A nanobody against an Actinomycetaceae manganese transport regulator

A lone tryptophan, set in a loop amid a surface rich in glutamates, marks this site on the manganese transport regulator from Actinomycetaceae. All structures and binding effects described here are computed, not measured.

Target sequence: MSEASSDYSTVVEDILKLVWSAEEAGRDGVKPKDIGEHMGVVPSTTTENVQRLVRQGLVTHEPYGRVRLTEQGRGVALGMVRRHRLLETYLHEALGFSWDEVHEEAEILEHAVSERLLNRLDKVLGYPTRDPHGDPIPRADGSSDEIPGAPLDTLPVGNGGEVERLPDRDPQALRAWEEAGLVPGAHVVVRASEAGGIVVSLEDGQMVHIKDTQASGIIVRG

Starting nanobody sequence: QVQLQESGGGLVQAGGSLRLSCTTSGVDIGVHLMSWFRQAPGEEREFVGEIRGLGGTTRYADSVKGRFTISRDNAKNTFYLQMNSLKTEDTAVYYCARGRNGFGRGRSRSYDPWGQGTQVTVSS

Structure prediction before any mutation:
Amino acid sequence: MSEASSDYSTVVEDILKLVWSAEEAGRDGVKPKDIGEHMGVVPSTTTENVQRLVRQGLVTHEPYGRVRLTEQGRGVALGMVRRHRLLETYLHEALGFSWDEVHEEAEILEHAVSERLLNRLDKVLGYPTRDPHGDPIPRADGSSDEIPGAPLDTLPVGNGGEVERLPDRDPQALRAWEEAGLVPGAHVVVRASEAGGIVVSLEDGQMVHIKDTQASGIIVRG
Amino acid sequence: QVQLQESGGGLVQAGGSLRLSCTTSGVDIGVHLMSWFRQAPGEEREFVGEIRGLGGTTRYADSVKGRFTISRDNAKNTFYLQMNSLKTEDTAVYYCARGRNGFGRGRSRSYDPWGQGTQVTVSS
């Protein structure tokens, strides 16, 4: 029988999500230094947390190596990612939160939400496959879709397509993008590749400048 | 599967009124963004209006503001377009559609799925 919400501390759950996100992006695990920076803790606390996760069978970590999920750890991480992305989707679609606000709200709620409530949200939303930023929502069985397309920064000038996903790390950028209409489903064409970024046009002719650091996270399906 | 079906179109004299319905299945209209579009012969689809989220907030194209009203009946999973003070330029096929990922903006690429459409003809 499934547990009510979570058997793991907030710290454990957040670390597992971080490692999962890196693996989802194709990286080979996460350096302990990057875990410490993400969590805002000193190296000794990072070491303690990683060692605890290893003892719990949730991650592997070789000396001087990266932290990687075990099969058990991946299952926990997918559950947390599903909670996060379903909550973001409900907050955005049903309650009218803007897509730059939903992350922080979901971070608070995901540690407390029951599986019963989560499954009810999934049903009410019509079993969504993508969150407001275009990221895949894992299904209850752990399966998840891949994002079709390629990073914006790999497209030559004159090429374009439909936006499938945008990075969610910069709330100010998200607000500006929404005001311009640069959201999942938008059609874009690369107009210029400059030092420091890429200029795209939307269907209405509006031009948007996208920083290099953001362009690699925007996935466009041609 | 989400399916949308429009009804209520027909012929009406200028100055008259008509009410369109969009019945939905496979989705709870109360939590989503739902929109009306129209397409006159030889023209691109034009945004008419929307209703969104549990709050039921509406927004309208300038060309219909004050004359058209969107409402919904969540128990029937149906939303409506009440069209008053109709003009000959309102003649079009009217479509209902759901906004993708909770975004709309009035661009047709931002909607999926679409209904099959219902004809409204306004005679002078």
């Amino acid at each position: 029988m499934s547990e009510a919400s979570s058997d793991y501390s907030t710290v454990v759950e957040d670390i597992l999500k971080l490692v999962w996100s890196a693996e989802e992006a194709g990286r080979d695990g996460v350096k302990p230094k990057d875990i410490g920076e993400h969590m805002g803790v000193v190296p000794s606390t990072t070491t303690e947390n990683v060692q605890r996760l290893v003892r719990q069978g949730l991650v592997t970590h070789e000396p001087y190596g990266r932290v990687r999920l075990t099969e058990q750890g991946r299952g926990v991480a997918l559950g947390m990612v599903r909670r996060h992305r379903l909550l973001e989707t409900y907050l955005h679609e049903a309650l009218g939160f803007s897509w730059d606000e939903v992350h922080e709200e979901a971070e608070i709620l995901e540690h407390a939400v029951s599986e019963r409530l989560l499954n009810r949200l999934d049903k009410v939303l019509g079993y969504p496959t993508r969150d407001p930023h275009g990221d895949p929502i894992p299904r209850a069985d752990g399966s998840s879709d891949e994002i079709p397309g390629a990073p914006l920064d790999t497209l030559p000038v004159g090429n374009g397509g439909e936006v499938e996903r945008l990075p969610d790390r910069d709330p100010q950028a998200l607000r500006a993008w929404e005001e311009a209409g640069l959201v999942p489903g938008a059609h874009v064409v690369v107009r210029a590749s400059e030092a420091g970024g890429i200029v795209v046009s939307l269907e209405d002719g509006q031009m948007v400048h996208i920083k290099d650091t953001q362009a690699s996270g925007i996935i466009v399906r041609g | 599967q989400v399916q949308l079906q429009e009804s209520g179109g027909g012929l009406v004299q200028a100055g008259g009124s008509l009410r369109l319905s969009c019945t939905t299945s496979g989705v709870d209209i109360g939590v989503h963004l739902m929109s009306w579009f129209r397409q006159a012969p030889g023209e691109e689809r034009e945004f008419v209006g929307e209703i969104r989220g549990l709050g039921g907030t509406t927004r309208y194209a300038d060309s219909v503001k004050g004359r058209f009203t969107i409402s919904r009946d969540n128990a029937k999973n149906t939303f409506y377009l009440q069209m008053n003070s109709l003009k000959t330029e309102d003649t079009a096929v009217y479509y209902c559609a759901r906004g993708r990922n909770g975004f709309g903006r009035g661009r047709s690429r931002s909607y999926d799925p679409w209904g099959q459409g219902t004809q409204v003809t306004v005679s002078s």

Numbering runs sequentially along each chain, without an antibody scheme. At the start, the binder's CDR1 and CDR2 loops meet helical target residues around Ala94 and Leu125, while CDR3 reaches from Trp99 to Glu162 and Glu203. Each variant is made from, and compared with, the incumbent, meaning the best design so far.

1. What does Ser110Tyr do in CDR3? Computed binding goes down. The binder's Ser110 has no lasting contact with the target, and the tyrosine variant cannot be placed reliably, so the contacts do not explain the decline. The starting design remains the incumbent.

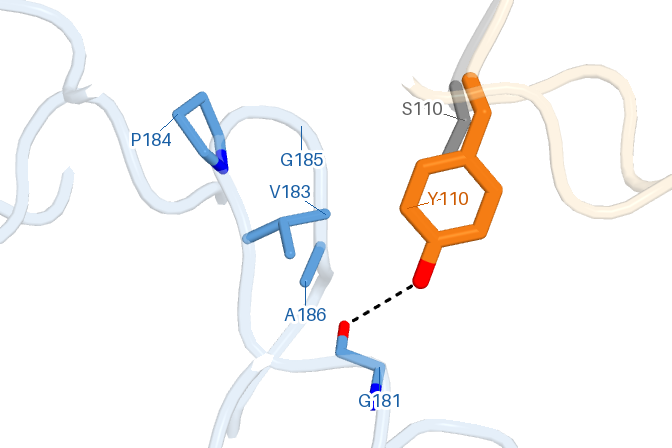
Ser110Tyr, with the old side chain in gray, the new one in orange, and target residues Gly181 and Val183 to Ala186 in blue. Each close-up shows one of several predicted models, with close polar atoms joined by dashes; the description keeps to bonds found in a majority of the models.

2. How does Asp28Thr fare in CDR1? It outperforms the incumbent in silico. Asp28 only grazes the target's Val124, whereas Thr28 forms a backbone-to-backbone hydrogen bond with it. Since the bond uses no side-chain atoms, threonine may act indirectly, helping the loop settle against the helix. The edit is carried forward.

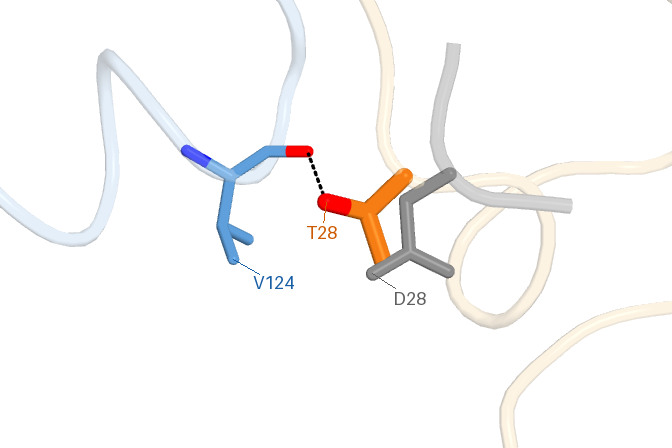
Asp28Thr beside the target's Val124.

3. What follows from Arg100Ser in CDR3? The modelled interaction gets much weaker. Arg100 forms salt bridges with the target's Glu162 and Glu164 and rests against Gly185, although the target's like-charged Arg221 is close. The serine variant has no trustworthy pose, but a short, neutral side chain presumably cannot replace that charge pairing. Arg100 stays.

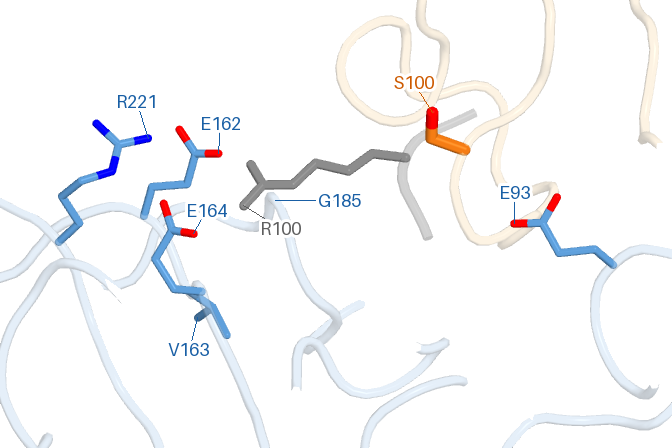
Arg100Ser with target residues including Glu162, Glu164, Gly185 and Arg221.

4. Does Thr58Leu in CDR2 make a difference? It is predicted to be helpful. Neither threonine nor leucine holds a steady contact with the target, so the interface offers no explanation for the gain. Leu58 joins Thr28 in the incumbent.

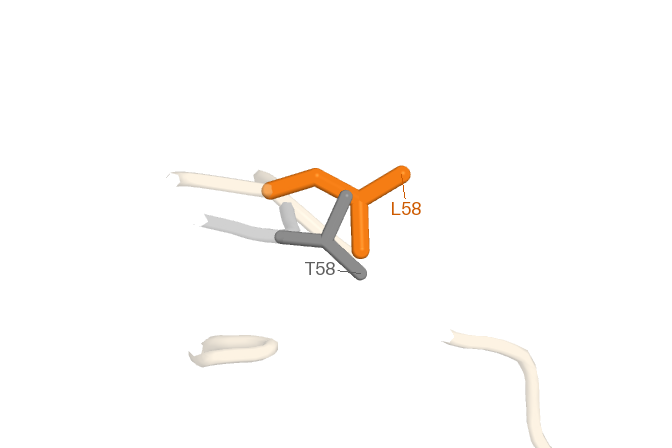
Thr58Leu, with no target residue near enough to draw.

5. What is the effect of Val27Tyr in CDR1? Computed binding is about level. Val27 brushes the target's Gly126, and the larger tyrosine only skims Leu125 and Gly126, apparently adding little useful packing. The backbone bond from the binder's Thr28 to the target's Val124 shows up again in this model, without a net gain. The edit is not kept.

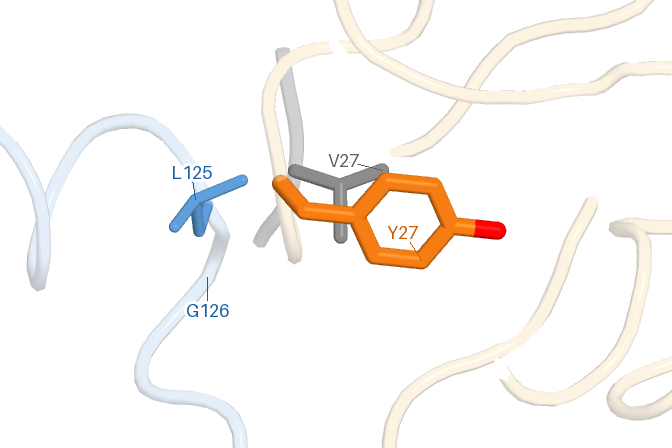
Val27Tyr near the target's Leu125 and Gly126.

6. How does Ser110Tyr do on the incumbent carrying Asp28Thr/Thr58Leu? This time the modelled interaction gets stronger. Where serine had no stable partner, Tyr110 hydrogen-bonds to the backbone of the target's Gly181 and lies against Val183, Gly185 and Ala186. Such small, nonpolar residues can suit a flat ring with a polar tip. Elsewhere, the binder's Val27 settles on Gly126, its Thr28 shows the Val124 bond, and its Arg107 shifts a salt bridge from Asp204 to Glu203. The new contacts plausibly account for the gain, though not for why the same edit fares differently in variant 1. Tyr110 is adopted.

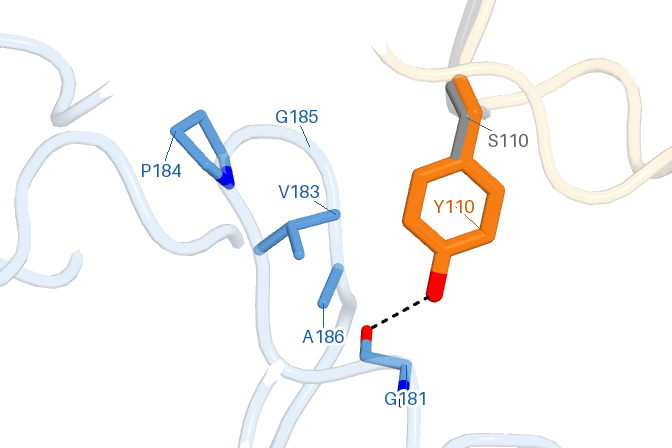
Ser110Tyr with the target's Gly181, Val183, Pro184, Gly185 and Ala186.

7. What happens with Arg100His in CDR3? Computed binding drops sharply. Arginine's salt bridges to the target's Glu162 and Glu164 disappear, and histidine finds no steady contact of its own. The binder's Asn101 also loses its hydrogen bond to the backbone of the target's Asp131. Histidine is shorter and mostly neutral, so this result, like that for serine, suggests a need for reach and positive charge. The incumbent stands.

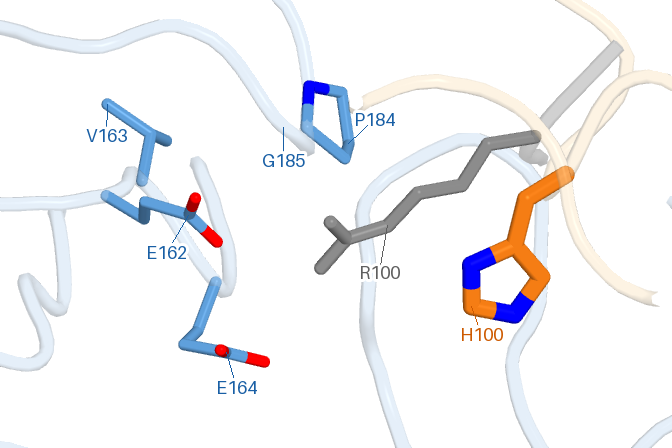
Arg100His with the target's Glu162, Val163, Glu164, Pro184 and Gly185.

8. Where does Arg107Lys in CDR3 leave the design? It is predicted to be harmless, with no clear benefit. Arg107 lies against the target's Glu203 and forms a salt bridge with it, while lysine keeps the charge but makes no persistent contact. That bridge therefore seems to contribute little. Arg107 is retained.

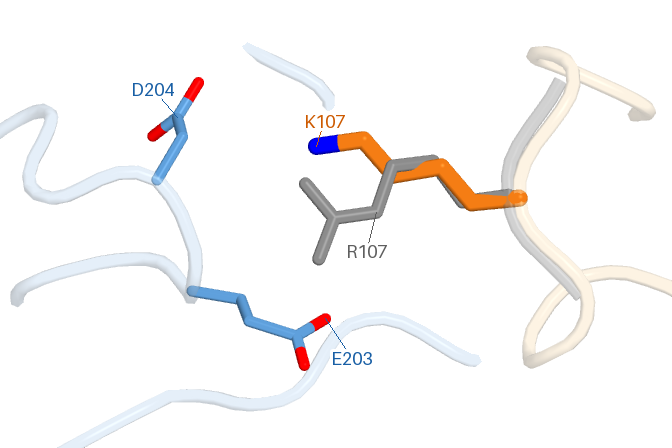
Arg107Lys near the target's Glu203 and Asp204.

9. How does Tyr110Arg in CDR3 compare? It underperforms in silico by a wide margin. The edit removes the ring that covers the target's Val183, Gly185 and Ala186, along with tyrosine's bond to Gly181. No dependable pose emerges, so arginine's contacts are unknown, but a flexible, charged side chain is probably a poor match for this largely nonpolar patch. Tyr110 remains.

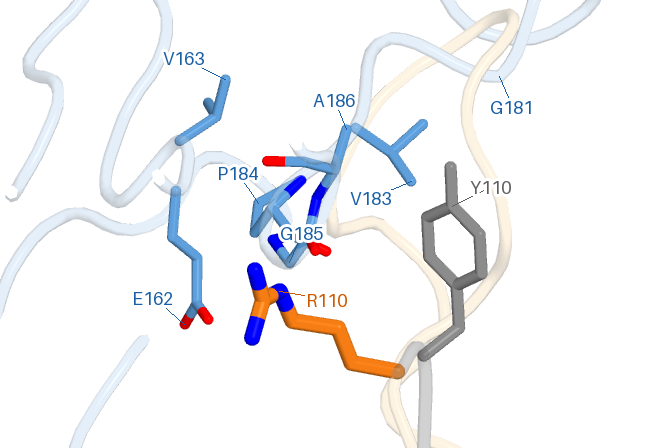
Tyr110Arg laid onto the earlier design's pose, with target residues including Glu162, Gly181, Val183 and Ala186.

10. What comes of Phe103Leu in CDR3? The modelled interaction becomes far weaker. Phe103 nestles among the target's His92, Trp99, Glu178, Val183 and Pro184. Leucine still meets His92, Trp99 and Pro184 but misses Glu178 and Val183. The binder's Asn101 loses its hold on Asp131 and Pro184, and a new backbone hydrogen bond from its Gly102 to His92 does not compensate. Hydrophobicity alone seems insufficient without the breadth of the ring. The edit is dropped.

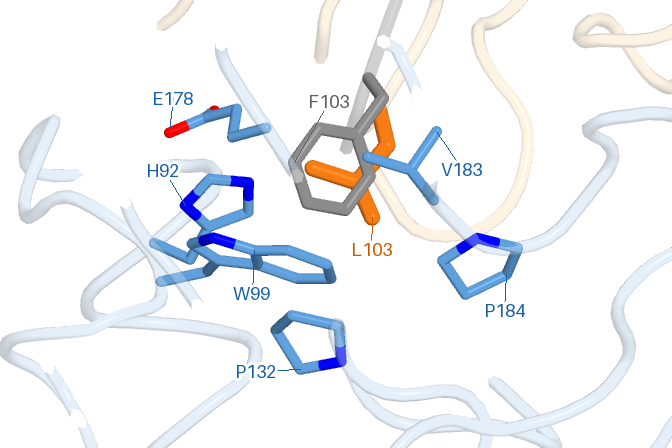
Phe103Leu among the target's His92, Trp99, Pro132, Glu178, Val183 and Pro184.

11. And what about Phe103Tyr? Computed binding falls. Tyrosine keeps most of phenylalanine's packing, touches the target's Pro132 and hydrogen-bonds to its backbone, but loses contact with Glu178. The binder's Val27 and Asn101 also stop packing against Gly126 and Pro184, respectively. Making room for the hydroxyl may shift the binder enough to cost more than the new bond returns. Phe103 stays.

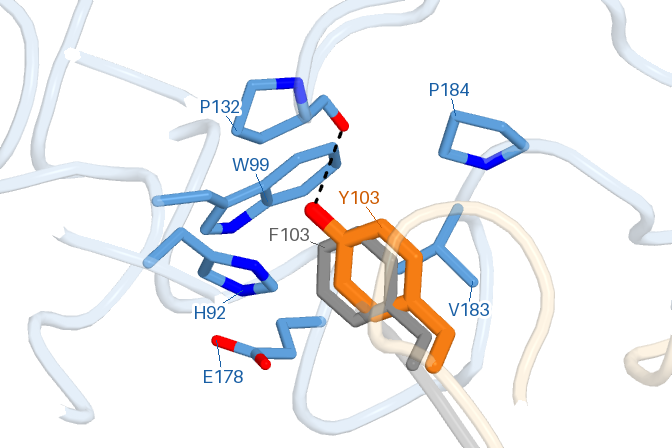
Phe103Tyr with target residues including Trp99, Pro132 and Glu178.

12. What does Phe103Gly do? It is predicted to be very harmful. Glycine has no side chain to set against the target's His92, Trp99 and their neighbors, and the variant cannot be positioned with confidence. An empty pocket and a floppier loop are both plausible causes. The incumbent is unchanged.

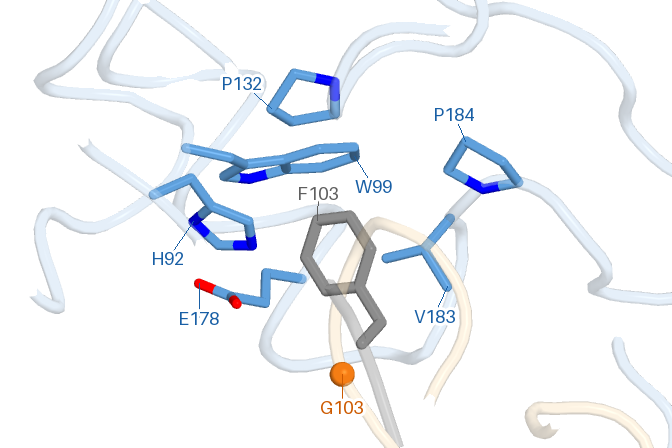
Phe103Gly with target residues including His92, Trp99 and Pro184.

13. How does the design respond to Gly102Leu in CDR3? Computed binding goes down steeply. Gly102 uses its backbone to hydrogen-bond with the target's Glu93, while the leucine variant's placement is uncertain. There may be no room for a side chain so near the helix, or the loop may need a bend that glycine adopts most easily. Gly102 is kept.

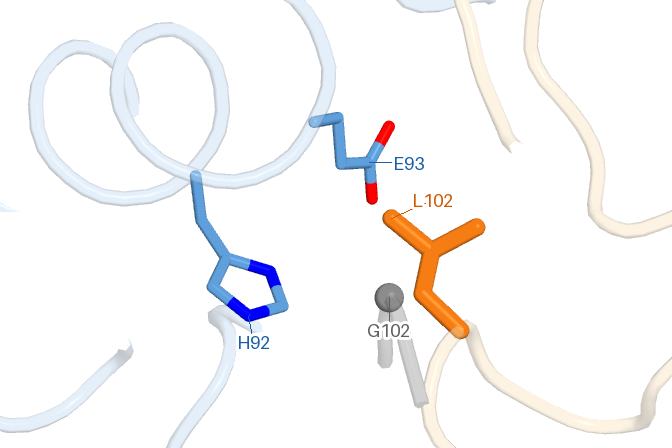
Gly102Leu beside the target's His92 and Glu93.

14. What is the result of Arg107Ile in CDR3? The modelled interaction is essentially unchanged. Isoleucine gives up arginine's packing and salt bridge with the target's Glu203 and gains no regular contact. Together with the lysine variant, this suggests that neither the bridge nor the charge matters much here. The edit is not carried forward.

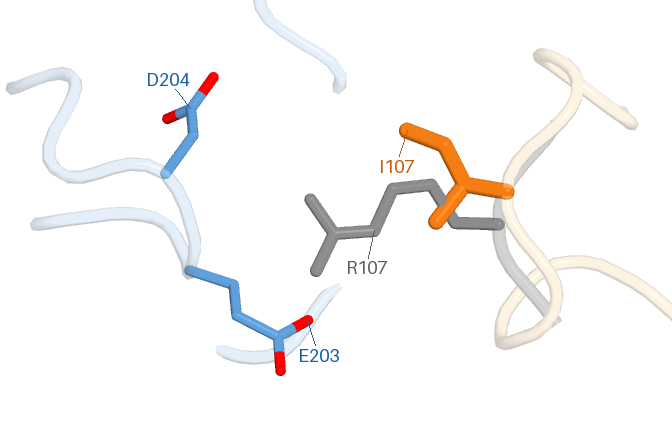
Arg107Ile near the target's Glu203 and Asp204.

15. How does Phe103Ala turn out? In silico, it greatly underperforms the incumbent. A methyl group replaces the side chain that spans the target's pocket from His92 and Trp99 to Val183, and no reliable bound arrangement is found. As with leucine and glycine, the likely problem is too little side chain to fill the space. Phe103 remains.

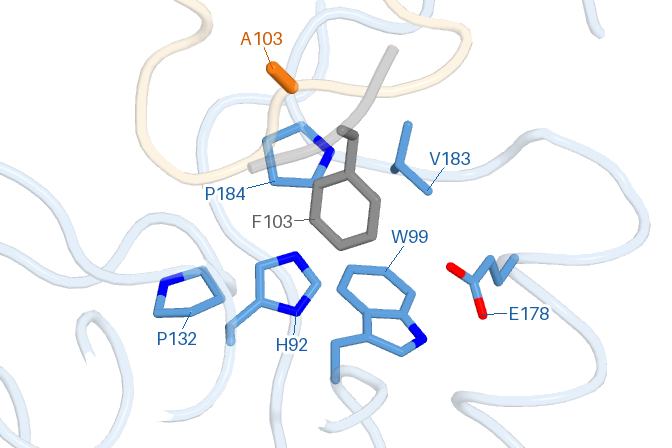
Phe103Ala with target residues including His92, Trp99 and Val183.

The best design overall carries Asp28Thr/Thr58Leu/Ser110Tyr. Its computed binding is far better than the starting design's, and its interface is predicted with confidence.

Final nanobody sequence: QVQLQESGGGLVQAGGSLRLSCTTSGVTIGVHLMSWFRQAPGEEREFVGEIRGLGGTLRYADSVKGRFTISRDNAKNTFYLQMNSLKTEDTAVYYCARGRNGFGRGRSRYYDPWGQGTQVTVSS

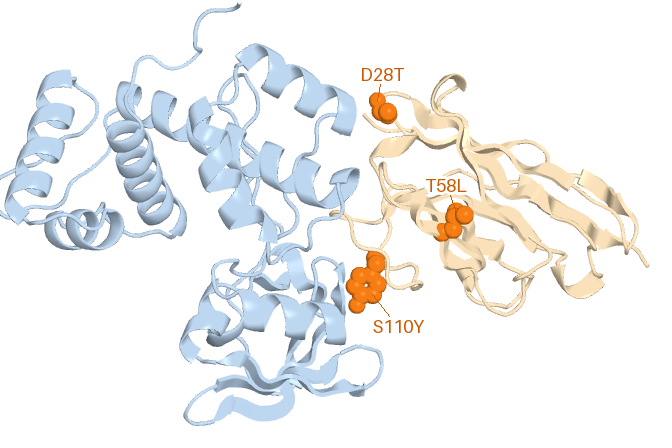
The whole final complex, with the target in pale blue, the binder in pale orange and the side chains that differ from the start as orange spheres.

The predictions favor an interface carried mainly by the binder's CDR3. Position 103 prefers phenylalanine for the target pocket around His92, Trp99 and Pro184. Position 100 prefers arginine, long and positive, facing the target's Glu162 and Glu164. Glycine suits position 102, where the backbone meets the target's Glu93. With Thr28 and Leu58 present, tyrosine suits position 110, over the target patch from Gly181 to Ala186.

Outside CDR3, the models favor threonine at binder position 28, backbone-bonded to the target's Val124, and leucine at 58, for reasons the contacts leave open. Positions 27 and 107 tolerate the replacements tried. The changes predicted to be worth avoiding are a shorter, neutral residue at 100, bulk at 102, a smaller side chain or added hydroxyl at 103, and arginine in place of the ring at 110.